Designing a minibinder against a Brevundimonas putative head-tail joining protein

The surface this binder covers is made of a loop at the very start of the target chain and the strands beside it, a patch that mixes nonpolar side chains, charged groups and exposed backbone. The target is a putative head-tail joining protein from Brevundimonas, or possibly one domain of it. The binder has 91 residues and faces it mainly with a sheet of strands.

Target sequence: MRLGRLDTFIEIVRNGEIGRDEFNTPIYGEAVVVEAMAERVQQSGREYLAADGVQASRRIVFRTHRQPDIRLTDHVRMDGALLNIREVRPVGRLHMELHTEGAAS

Starting binder sequence: DEEEARKKVERLVKKAIELAKKDPSYRKGIDIDELKDATIVEVEAKNETLYHVILRSKDGKELPVSVYEKDGIVRIFFEDNGGMLKVPLNQ

This is the structural model for those sequences.
Amino acid sequence: MRLGRLDTFIEIVRNGEIGRDEFNTPIYGEAVVVEAMAERVQQSGREYLAADGVQASRRIVFRTHRQPDIRLTDHVRMDGALLNIREVRPVGRLHMELHTEGAAS
Amino acid sequence: DEEEARKKVERLVKKAIELAKKDPSYRKGIDIDELKDATIVEVEAKNETLYHVILRSKDGKELPVSVYEKDGIVRIFFEDNGGMLKVPLNQ
Repeated sequence: MRLGRLDTFIEIVRNGEIGRDEFNTPIYGEAVVVEAMAERVQQSGREYLAADGVQASRRIVFRTHRQPDIRLTDHVRMDGALLNIREVRPVGRLHMELHTEGAAS
Repeated sequence: DEEEARKKVERLVKKAIELAKKDPSYRKGIDIDELKDATIVEVEAKNETLYHVILRSKDGKELPVSVYEKDGIVRIFFEDNGGMLKVPLNQ
């Protein structure tokens, strides 16, 4: 295996103070706390869409290198879309999975 | 087309490594000395922003990386150790 399997750029974003205006008043917003390449190791939206006619949800499992301090209140941003983090699962000593969910439609 | 993509990646990687050697703020989790005199063995363009690349270190170690170039910023992700270079190339 000569070439890597990481095929998706993702950002992990967290709400908090991102700056201050000219009156020294805090500005709140999302900040990128991690930038990473990840492999999509599972995507279940196909199964959900086959159930037909209901608001679809999209579940994606990303495998990436282990990052400390990832919180379930953070979001994964992929191609501008925000995905909720449902589980952060360690994989071996060096990797982790981010189990995410967002609207498919 | 493939030759142009390879030439583009060679320029991006070479310049990113050079700048990251001079400015540690461009490095995360990287032993920059390992990249000294590294050469490019193989390039696969996945799309206009993402290239899979095999680098070879001076010691002959092959280093799989992903090169992500967007908005004048080159990010090189090292698959084996999770390190990253993030280098602004356009000012």

All structures and binding outcomes here come from computation, not measurement. Substitutions are always in the binder. Each design is built on and compared with the baseline, the strongest predicted binder up to that point, and its substitutions carry forward only if it becomes the new baseline.

1. What happens when isoleucine 54 goes to leucine in the second strand, and glutamate 79 to asparagine in a loop? Predicted binding is essentially unchanged. Ile54 rests against the target's Arg2 and Leu3, whereas Leu54 finds no lasting partner here. The shorter Asn79 keeps the target's Leu6 but gives up Gly4 and a backbone hydrogen bond to His65. These losses do not explain the even result, and the starting design remains the baseline.

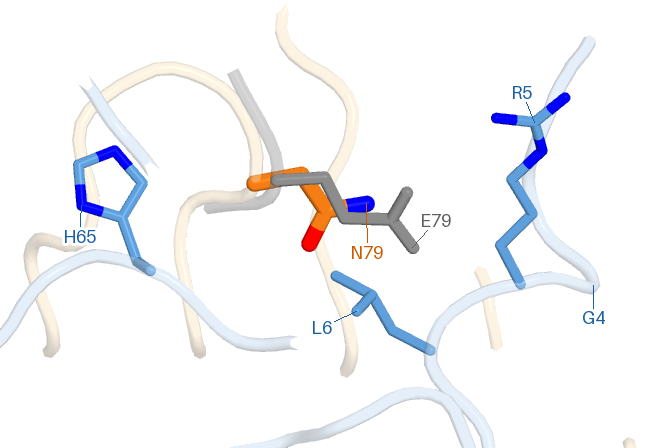
Glutamate 79 to asparagine near target Gly4, Arg5, Leu6 and His65, with the old side chain gray, the new one orange and target residues blue. Throughout, dashed lines are the polar contacts of just the one model drawn; the discussion ignores those that don't recur across predictions.

2. How does serine 66 to glycine, in the third strand, fare? The design is predicted to bind worse. Both residues only graze the target's Leu6 and Met37, and the binder's Leu50 and His52 actually gain contacts, so the interface offers no clear cause. Glycine may make the strand too flexible.

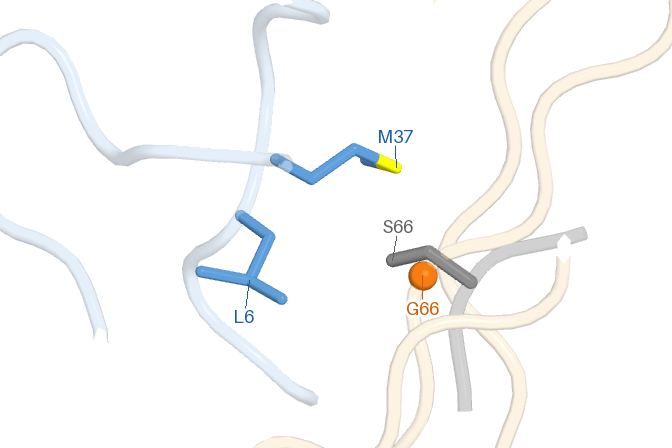
Serine 66 to glycine, with target Leu6 and Met37.

3. What does valine 53 to alanine do in the second strand? It is predicted to be neutral. Either side chain just brushes the target's Leu3, so trimming it probably removes little that the interface uses. A salt bridge appears between the binder's Asp80 and the target's Arg2, without evident benefit.

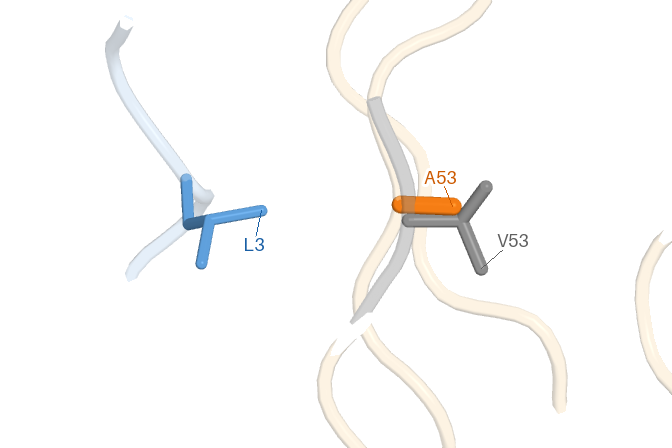
Valine 53 to alanine, with target Leu3.

4. What of glutamate 42 to phenylalanine in the first strand, together with phenylalanine 77 to methionine in the fourth? The pair gives a poorer predicted binder. Phe42 still meets the target's Leu3 but cannot form glutamate's salt bridge with Arg2. Met77 covers the same target residues as before, Phe9, Ala36 and Met37. The lost charge pair is a plausible cause, though the two substitutions are not separated.

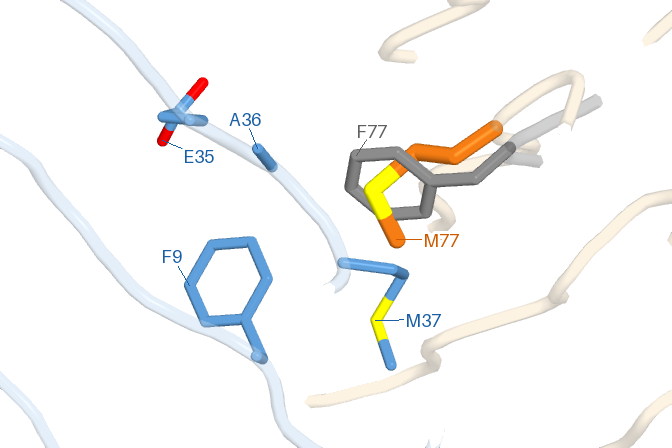
Phenylalanine 77 to methionine, with target Phe9, Glu35, Ala36 and Met37.

5. How does the model respond to arginine 75 to leucine, in the fourth strand? Predicted binding is sharply reduced. Arg75 lies against the target's Phe9 and forms a salt bridge with Glu35. Leu75 does neither, and instead puts a nonpolar group beside that acidic residue. Arginine seems to suit this spot because one long side chain serves both an aromatic ring and a negative charge.

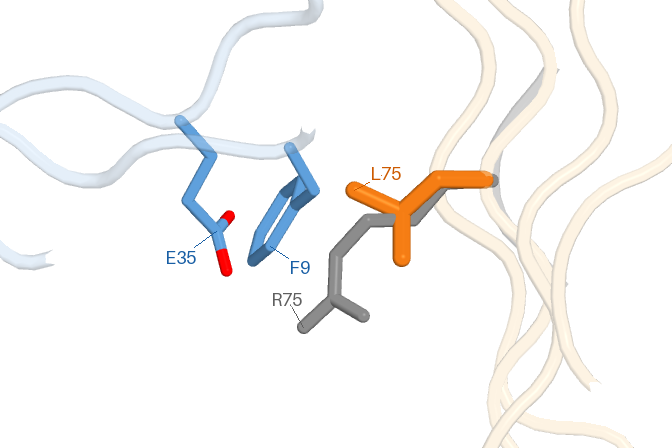
Arginine 75 to leucine, with target Phe9 and Glu35.

6. What follows from leucine 50 to histidine, in the second strand? The design is less likely to bind, by the model. Leu50 nestles against the target's Asp7 and Met37, while His50 only skims Asp7 and Phe9. A flat, polar ring is probably a poorer neighbor for the methionine than an aliphatic side chain.

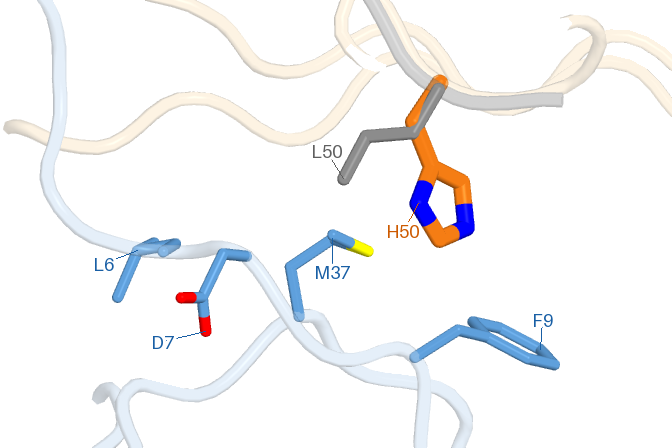
Leucine 50 to histidine, with target Leu6, Asp7, Phe9 and Met37.

7. And leucine 50 to glycine? This is predicted to be strongly deleterious. With no side chain, the position loses its hold on the target's Asp7 and Met37. The binder also shifts, and its Glu42, Glu44 and His52 all come away from the target's Leu3. Position 50 may therefore help seat the whole sheet.

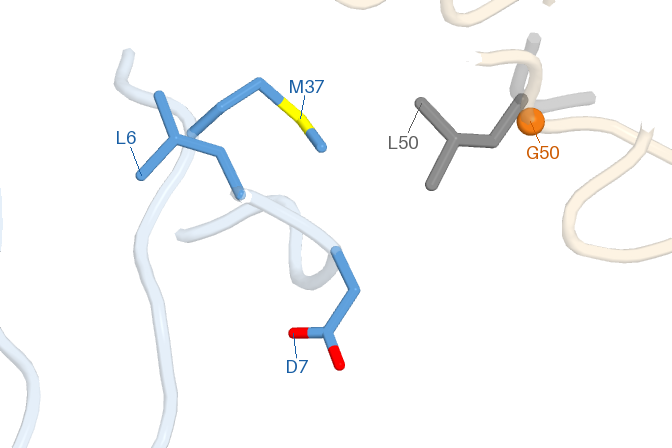
Leucine 50 to glycine, with target Leu6, Asp7 and Met37.

8. What is the effect of phenylalanine 77 to leucine with phenylalanine 78 to glutamate, both in the fourth strand? The design is predicted to bind much worse. Leu77 retains the target's Ala36 and Met37 but no longer reaches Phe9. Position 78 has only marginal contact with the target's His65 either way, though a charge there could disturb the binder's own fold. Either substitution could be responsible.

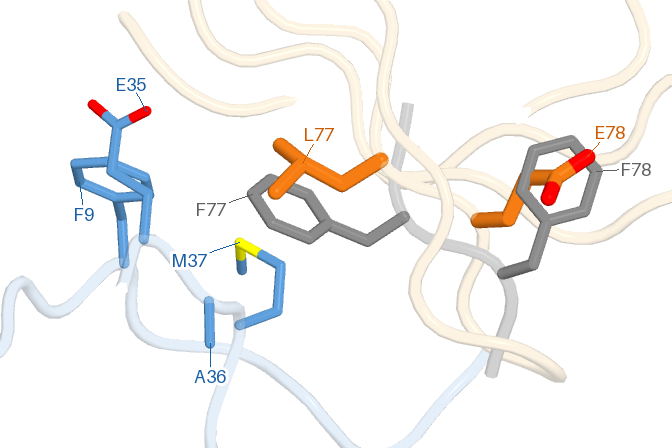
Phenylalanine 77 to leucine and phenylalanine 78 to glutamate, with target Phe9, Glu35, Ala36 and Met37.

9. Where does leucine 50 to valine leave the design? Predicted binding is about the same. Val50 touches the target's Asp7 and Met37 only lightly, while the binder's Ser66 gains contact with Met37 and a hydrogen bond to the backbone of Leu6. Taken with histidine and glycine, this suggests that position 50 needs an aliphatic side chain, with some latitude in size.

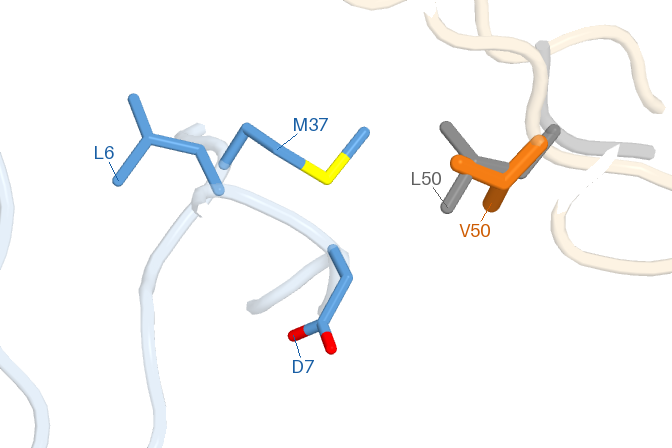
Leucine 50 to valine, with target Leu6, Asp7 and Met37.

10. What comes of phenylalanine 77 to methionine with glutamate 79 to glutamine? The combination is predicted to be neutral. Met77 lets go of the target's Ala36 but keeps Phe9 and Met37. Gln79 preserves glutamate's contacts and adds hydrogen bonds to the backbone of target Arg5 and Leu6, while the binder's His52 loses its own to Gly4 and Leu6. The gains and losses may cancel.

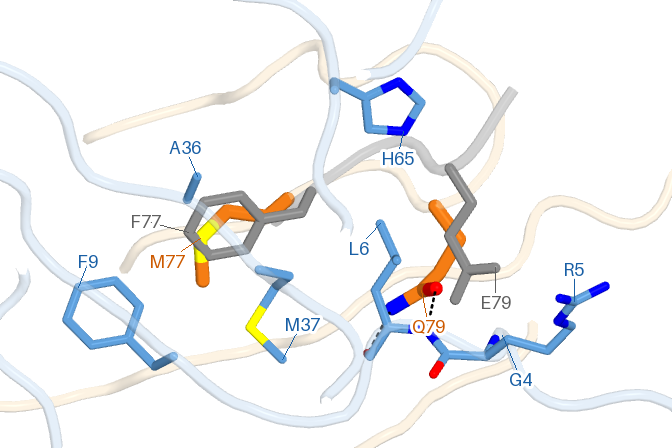
Phenylalanine 77 to methionine and glutamate 79 to glutamine, with target Gly4, Arg5, Leu6, Phe9, Ala36, Met37 and His65.

11. What does isoleucine 54 to leucine do on its own? Predicted binding is improved, and this design becomes the baseline. Leu54 keeps the target's Arg2 and trades Leu3 for Met1. The binder's Glu42 also reaches Met1, its Pro64 meets Arg2, and its Ser66 hydrogen-bonds to the backbone of Leu6. Leucine branches farther from the backbone than isoleucine, which may fit the tip of the target chain better. In design 1, Asn79 apparently masked this benefit.

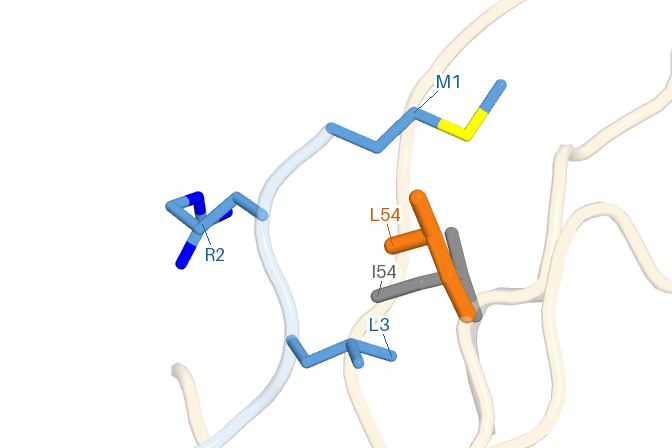
Isoleucine 54 to leucine, with target Met1, Arg2 and Leu3.

12. How do glutamate 44 to valine, in the first strand, and asparagine 81 to threonine, in a loop, compare with this baseline? Together they are predicted to be deleterious. Glu44 lies along the target's Leu3, which the shorter valine hardly reaches, and position 81 stays at the fringe of the target's His65. The binder's Glu42 also loses Met1, and its Pro64 moves from Arg2 to Met1. A looser fit on the target's loop is possible, but neither substitution is tested alone.

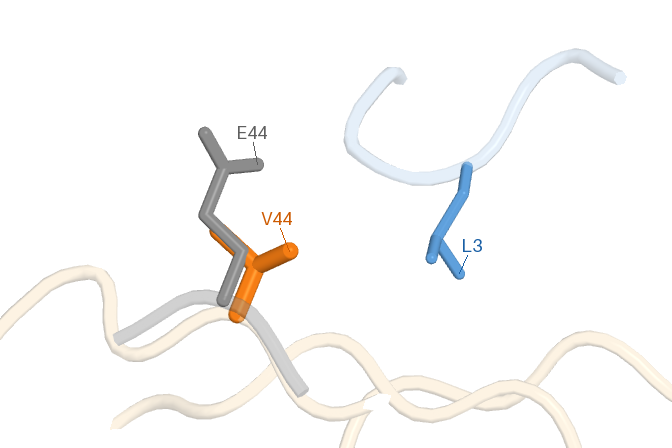
Glutamate 44 to valine, with target Leu3.

13. What about tyrosine 68 to glutamine in the third strand, with arginine 75 to valine? The result is a far poorer predicted binder. Tyr68 covers the target's Phe9 and Met37, whereas Gln68 merely grazes Phe9. Val75 still touches Phe9 but cannot pair with Glu35, and the binder's Phe77 loses Phe9. A new salt bridge from binder Lys70 to target Asp79 evidently does not compensate. The result echoes design 5, although both substitutions may contribute.

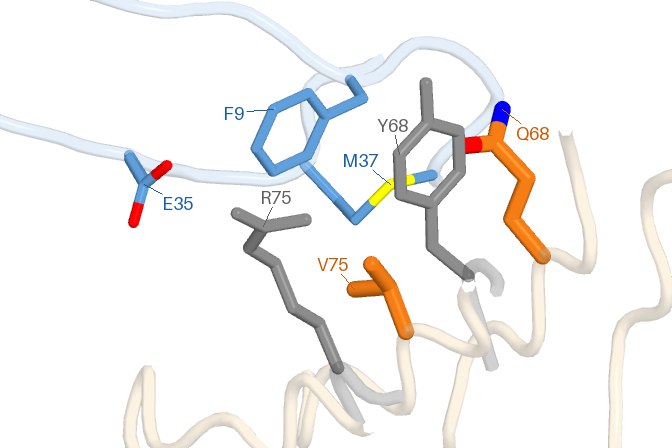
Tyrosine 68 to glutamine and arginine 75 to valine, with target Phe9, Glu35 and Met37.

14. What happens with histidine 52 to threonine, in the second strand, plus arginine 75 to asparagine? The design is far less likely to bind, by the model, which cannot place it on the target with confidence. In the baseline, His52 touches the target's Leu3 and Arg5 and hydrogen-bonds to the backbone of Gly4 and Leu6, while Arg75 engages Phe9 and Glu35. Losing the arginine might be enough, but threonine's share is unknown.

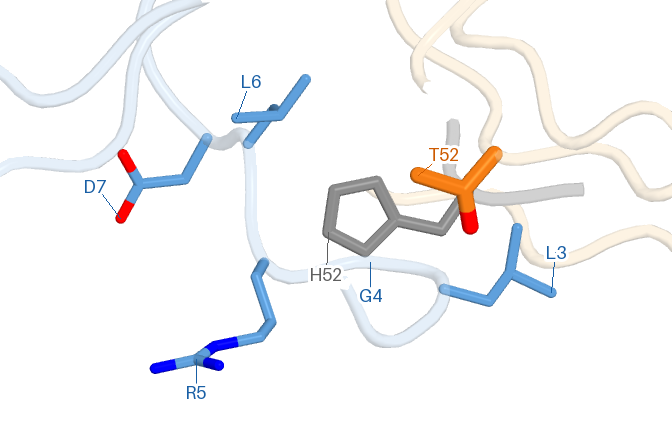
Histidine 52 to threonine, with target Leu3, Gly4, Arg5, Leu6 and Asp7.

15. How does exchanging rings, tyrosine 68 to histidine and phenylalanine 77 to tyrosine, turn out? Predicted binding is greatly reduced. His68 keeps the target's Phe9 but loses Met37, and Tyr77 keeps Ala36 and Met37 but loses Phe9. Each new ring is more polar than the old one, which probably suits this nonpolar patch poorly, though their effects cannot be told apart.

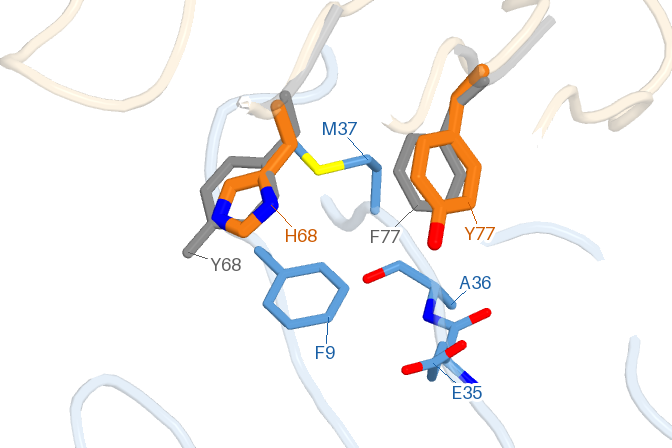
Tyrosine 68 to histidine and phenylalanine 77 to tyrosine, with target Phe9, Glu35, Ala36 and Met37.

16. What does serine 66 to glycine do now that Leu54 is present? It is again predicted to bind worse. In this baseline, Ser66 hydrogen-bonds to the backbone of target Leu6 and sits against Met37. Glycine loses the bond and most of the contact, and the binder's Tyr68 loses Met37 too. Since design 2 suffered without any such bond to lose, strand flexibility may be the common cause.

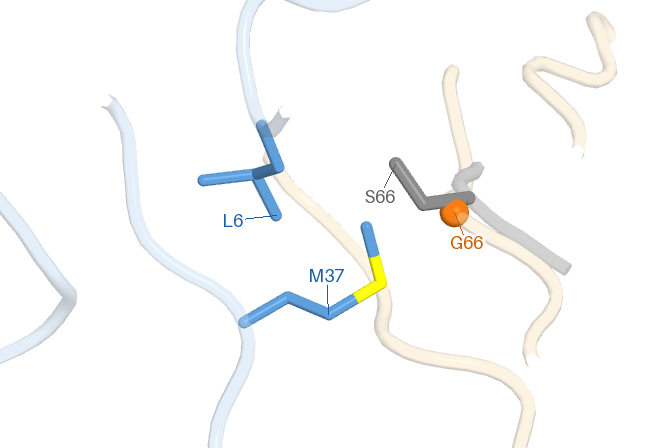
Serine 66 to glycine, with target Leu6 and Met37.

17. What results from phenylalanine 77 to leucine with glutamate 79 to aspartate? The pair is predicted to be strongly deleterious. As in design 8, Leu77 falls short of the target's Phe9. Asp79 keeps the charge and its contacts with target Leu6 and His65, but loses Gly4 and the hydrogen bonds that the baseline's Glu79 makes to the backbone of Arg5 and Leu6. Reach may matter at both positions.

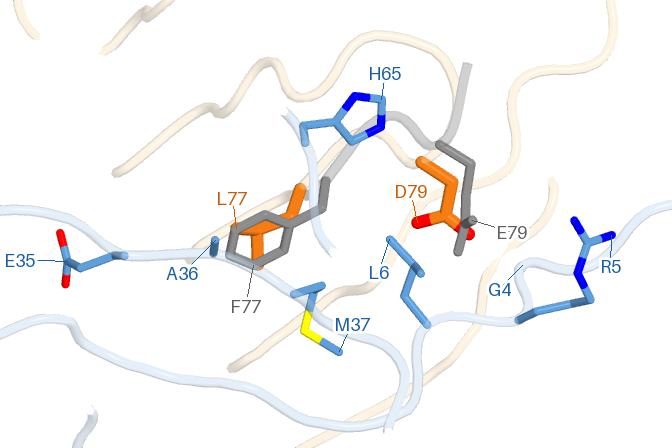
Phenylalanine 77 to leucine and glutamate 79 to aspartate, with target Gly4, Arg5, Leu6, Glu35, Ala36, Met37 and His65.

18. How does histidine 52 to leucine fare alone? Predicted binding is about unchanged, so the baseline stands. Leucine cannot make histidine's hydrogen bonds to the backbone of target Gly4 and Leu6, and it lies against Leu3 and Asp7 instead. The binder's Lys46 gains a salt bridge with Asp7, which may offset the loss.

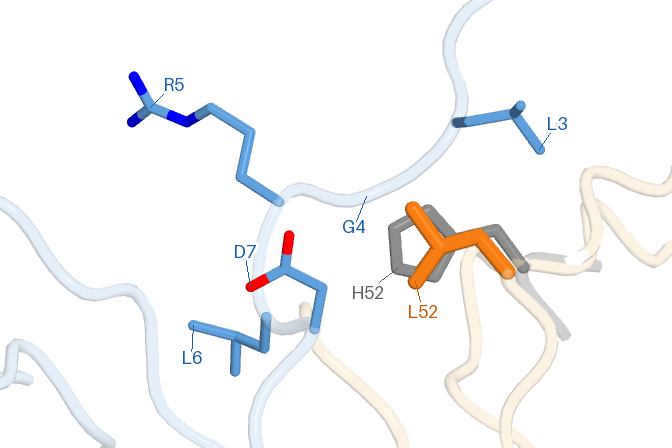
Histidine 52 to leucine, with target Leu3, Gly4, Arg5, Leu6 and Asp7.

19. And histidine 52 to leucine with methionine 84 to arginine, in the fifth strand? This design is predicted to bind better and becomes the baseline. Leu52 gives up histidine's contacts for the target's Asp7, which again pairs with binder Lys46, and binder Phe77 gains target Glu35. Comparison with design 18 points to Arg84, at least alongside Leu52. Yet Met84 only brushes Glu35 and Arg84 has no stable target contact, so direct contacts do not explain its effect.

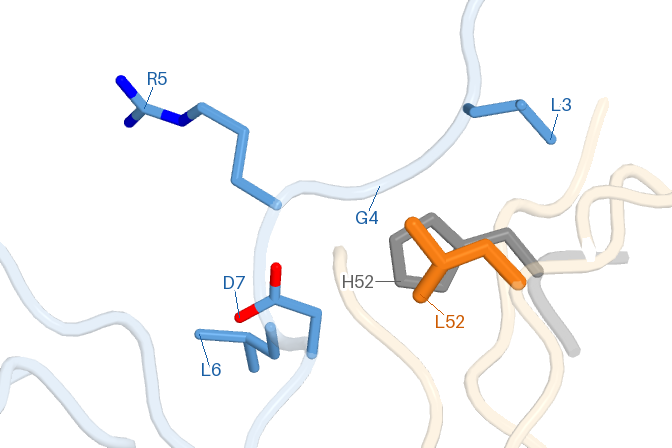
Histidine 52 to leucine, made alongside methionine 84 to arginine, with target Leu3, Gly4, Arg5, Leu6 and Asp7.

Design 19 is the best overall, carrying isoleucine 54 to leucine, histidine 52 to leucine and methionine 84 to arginine. It is predicted to bind far better than the starting design, and its modelled interface is confident.

Final binder sequence: DEEEARKKVERLVKKAIELAKKDPSYRKGIDIDELKDATIVEVEAKNETLYLVLLRSKDGKELPVSVYEKDGIVRIFFEDNGGRLKVPLNQ

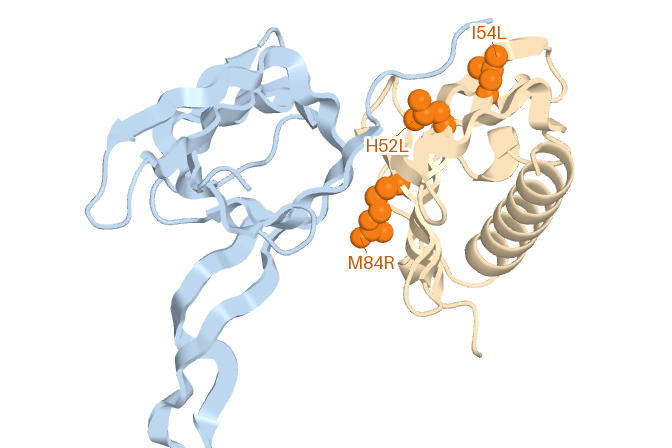
The final complex, with the target pale blue, the binder pale orange and the side chains that differ from the start as orange spheres.

Around the target's Phe9, Glu35 and Met37, the predictions favor a binder with arginine at 75, an aliphatic side chain at 50, tyrosine at 68 and phenylalanine at 77. The evidence for the two rings comes only from paired substitutions, and methionine at 77 is tolerated in one pairing. Along the target's first loop, they favor leucine at binder position 54 for Met1 and Arg2, serine at 66, and a long polar side chain at 79 that reaches the backbone of Arg5 and Leu6. The binder's Glu42 and Glu44 beside Leu3 appear worth keeping, and Leu52, with Lys46 pairing with target Asp7, is favored when Arg84 is present.

The predictions disfavor glycine at binder positions 50 and 66, histidine at 50, and replacing Arg75 with a shorter, uncharged residue. More tentatively, they argue against shortening position 79 or making substitutions at 68 and 77 that uncover the target's Phe9 or Met37.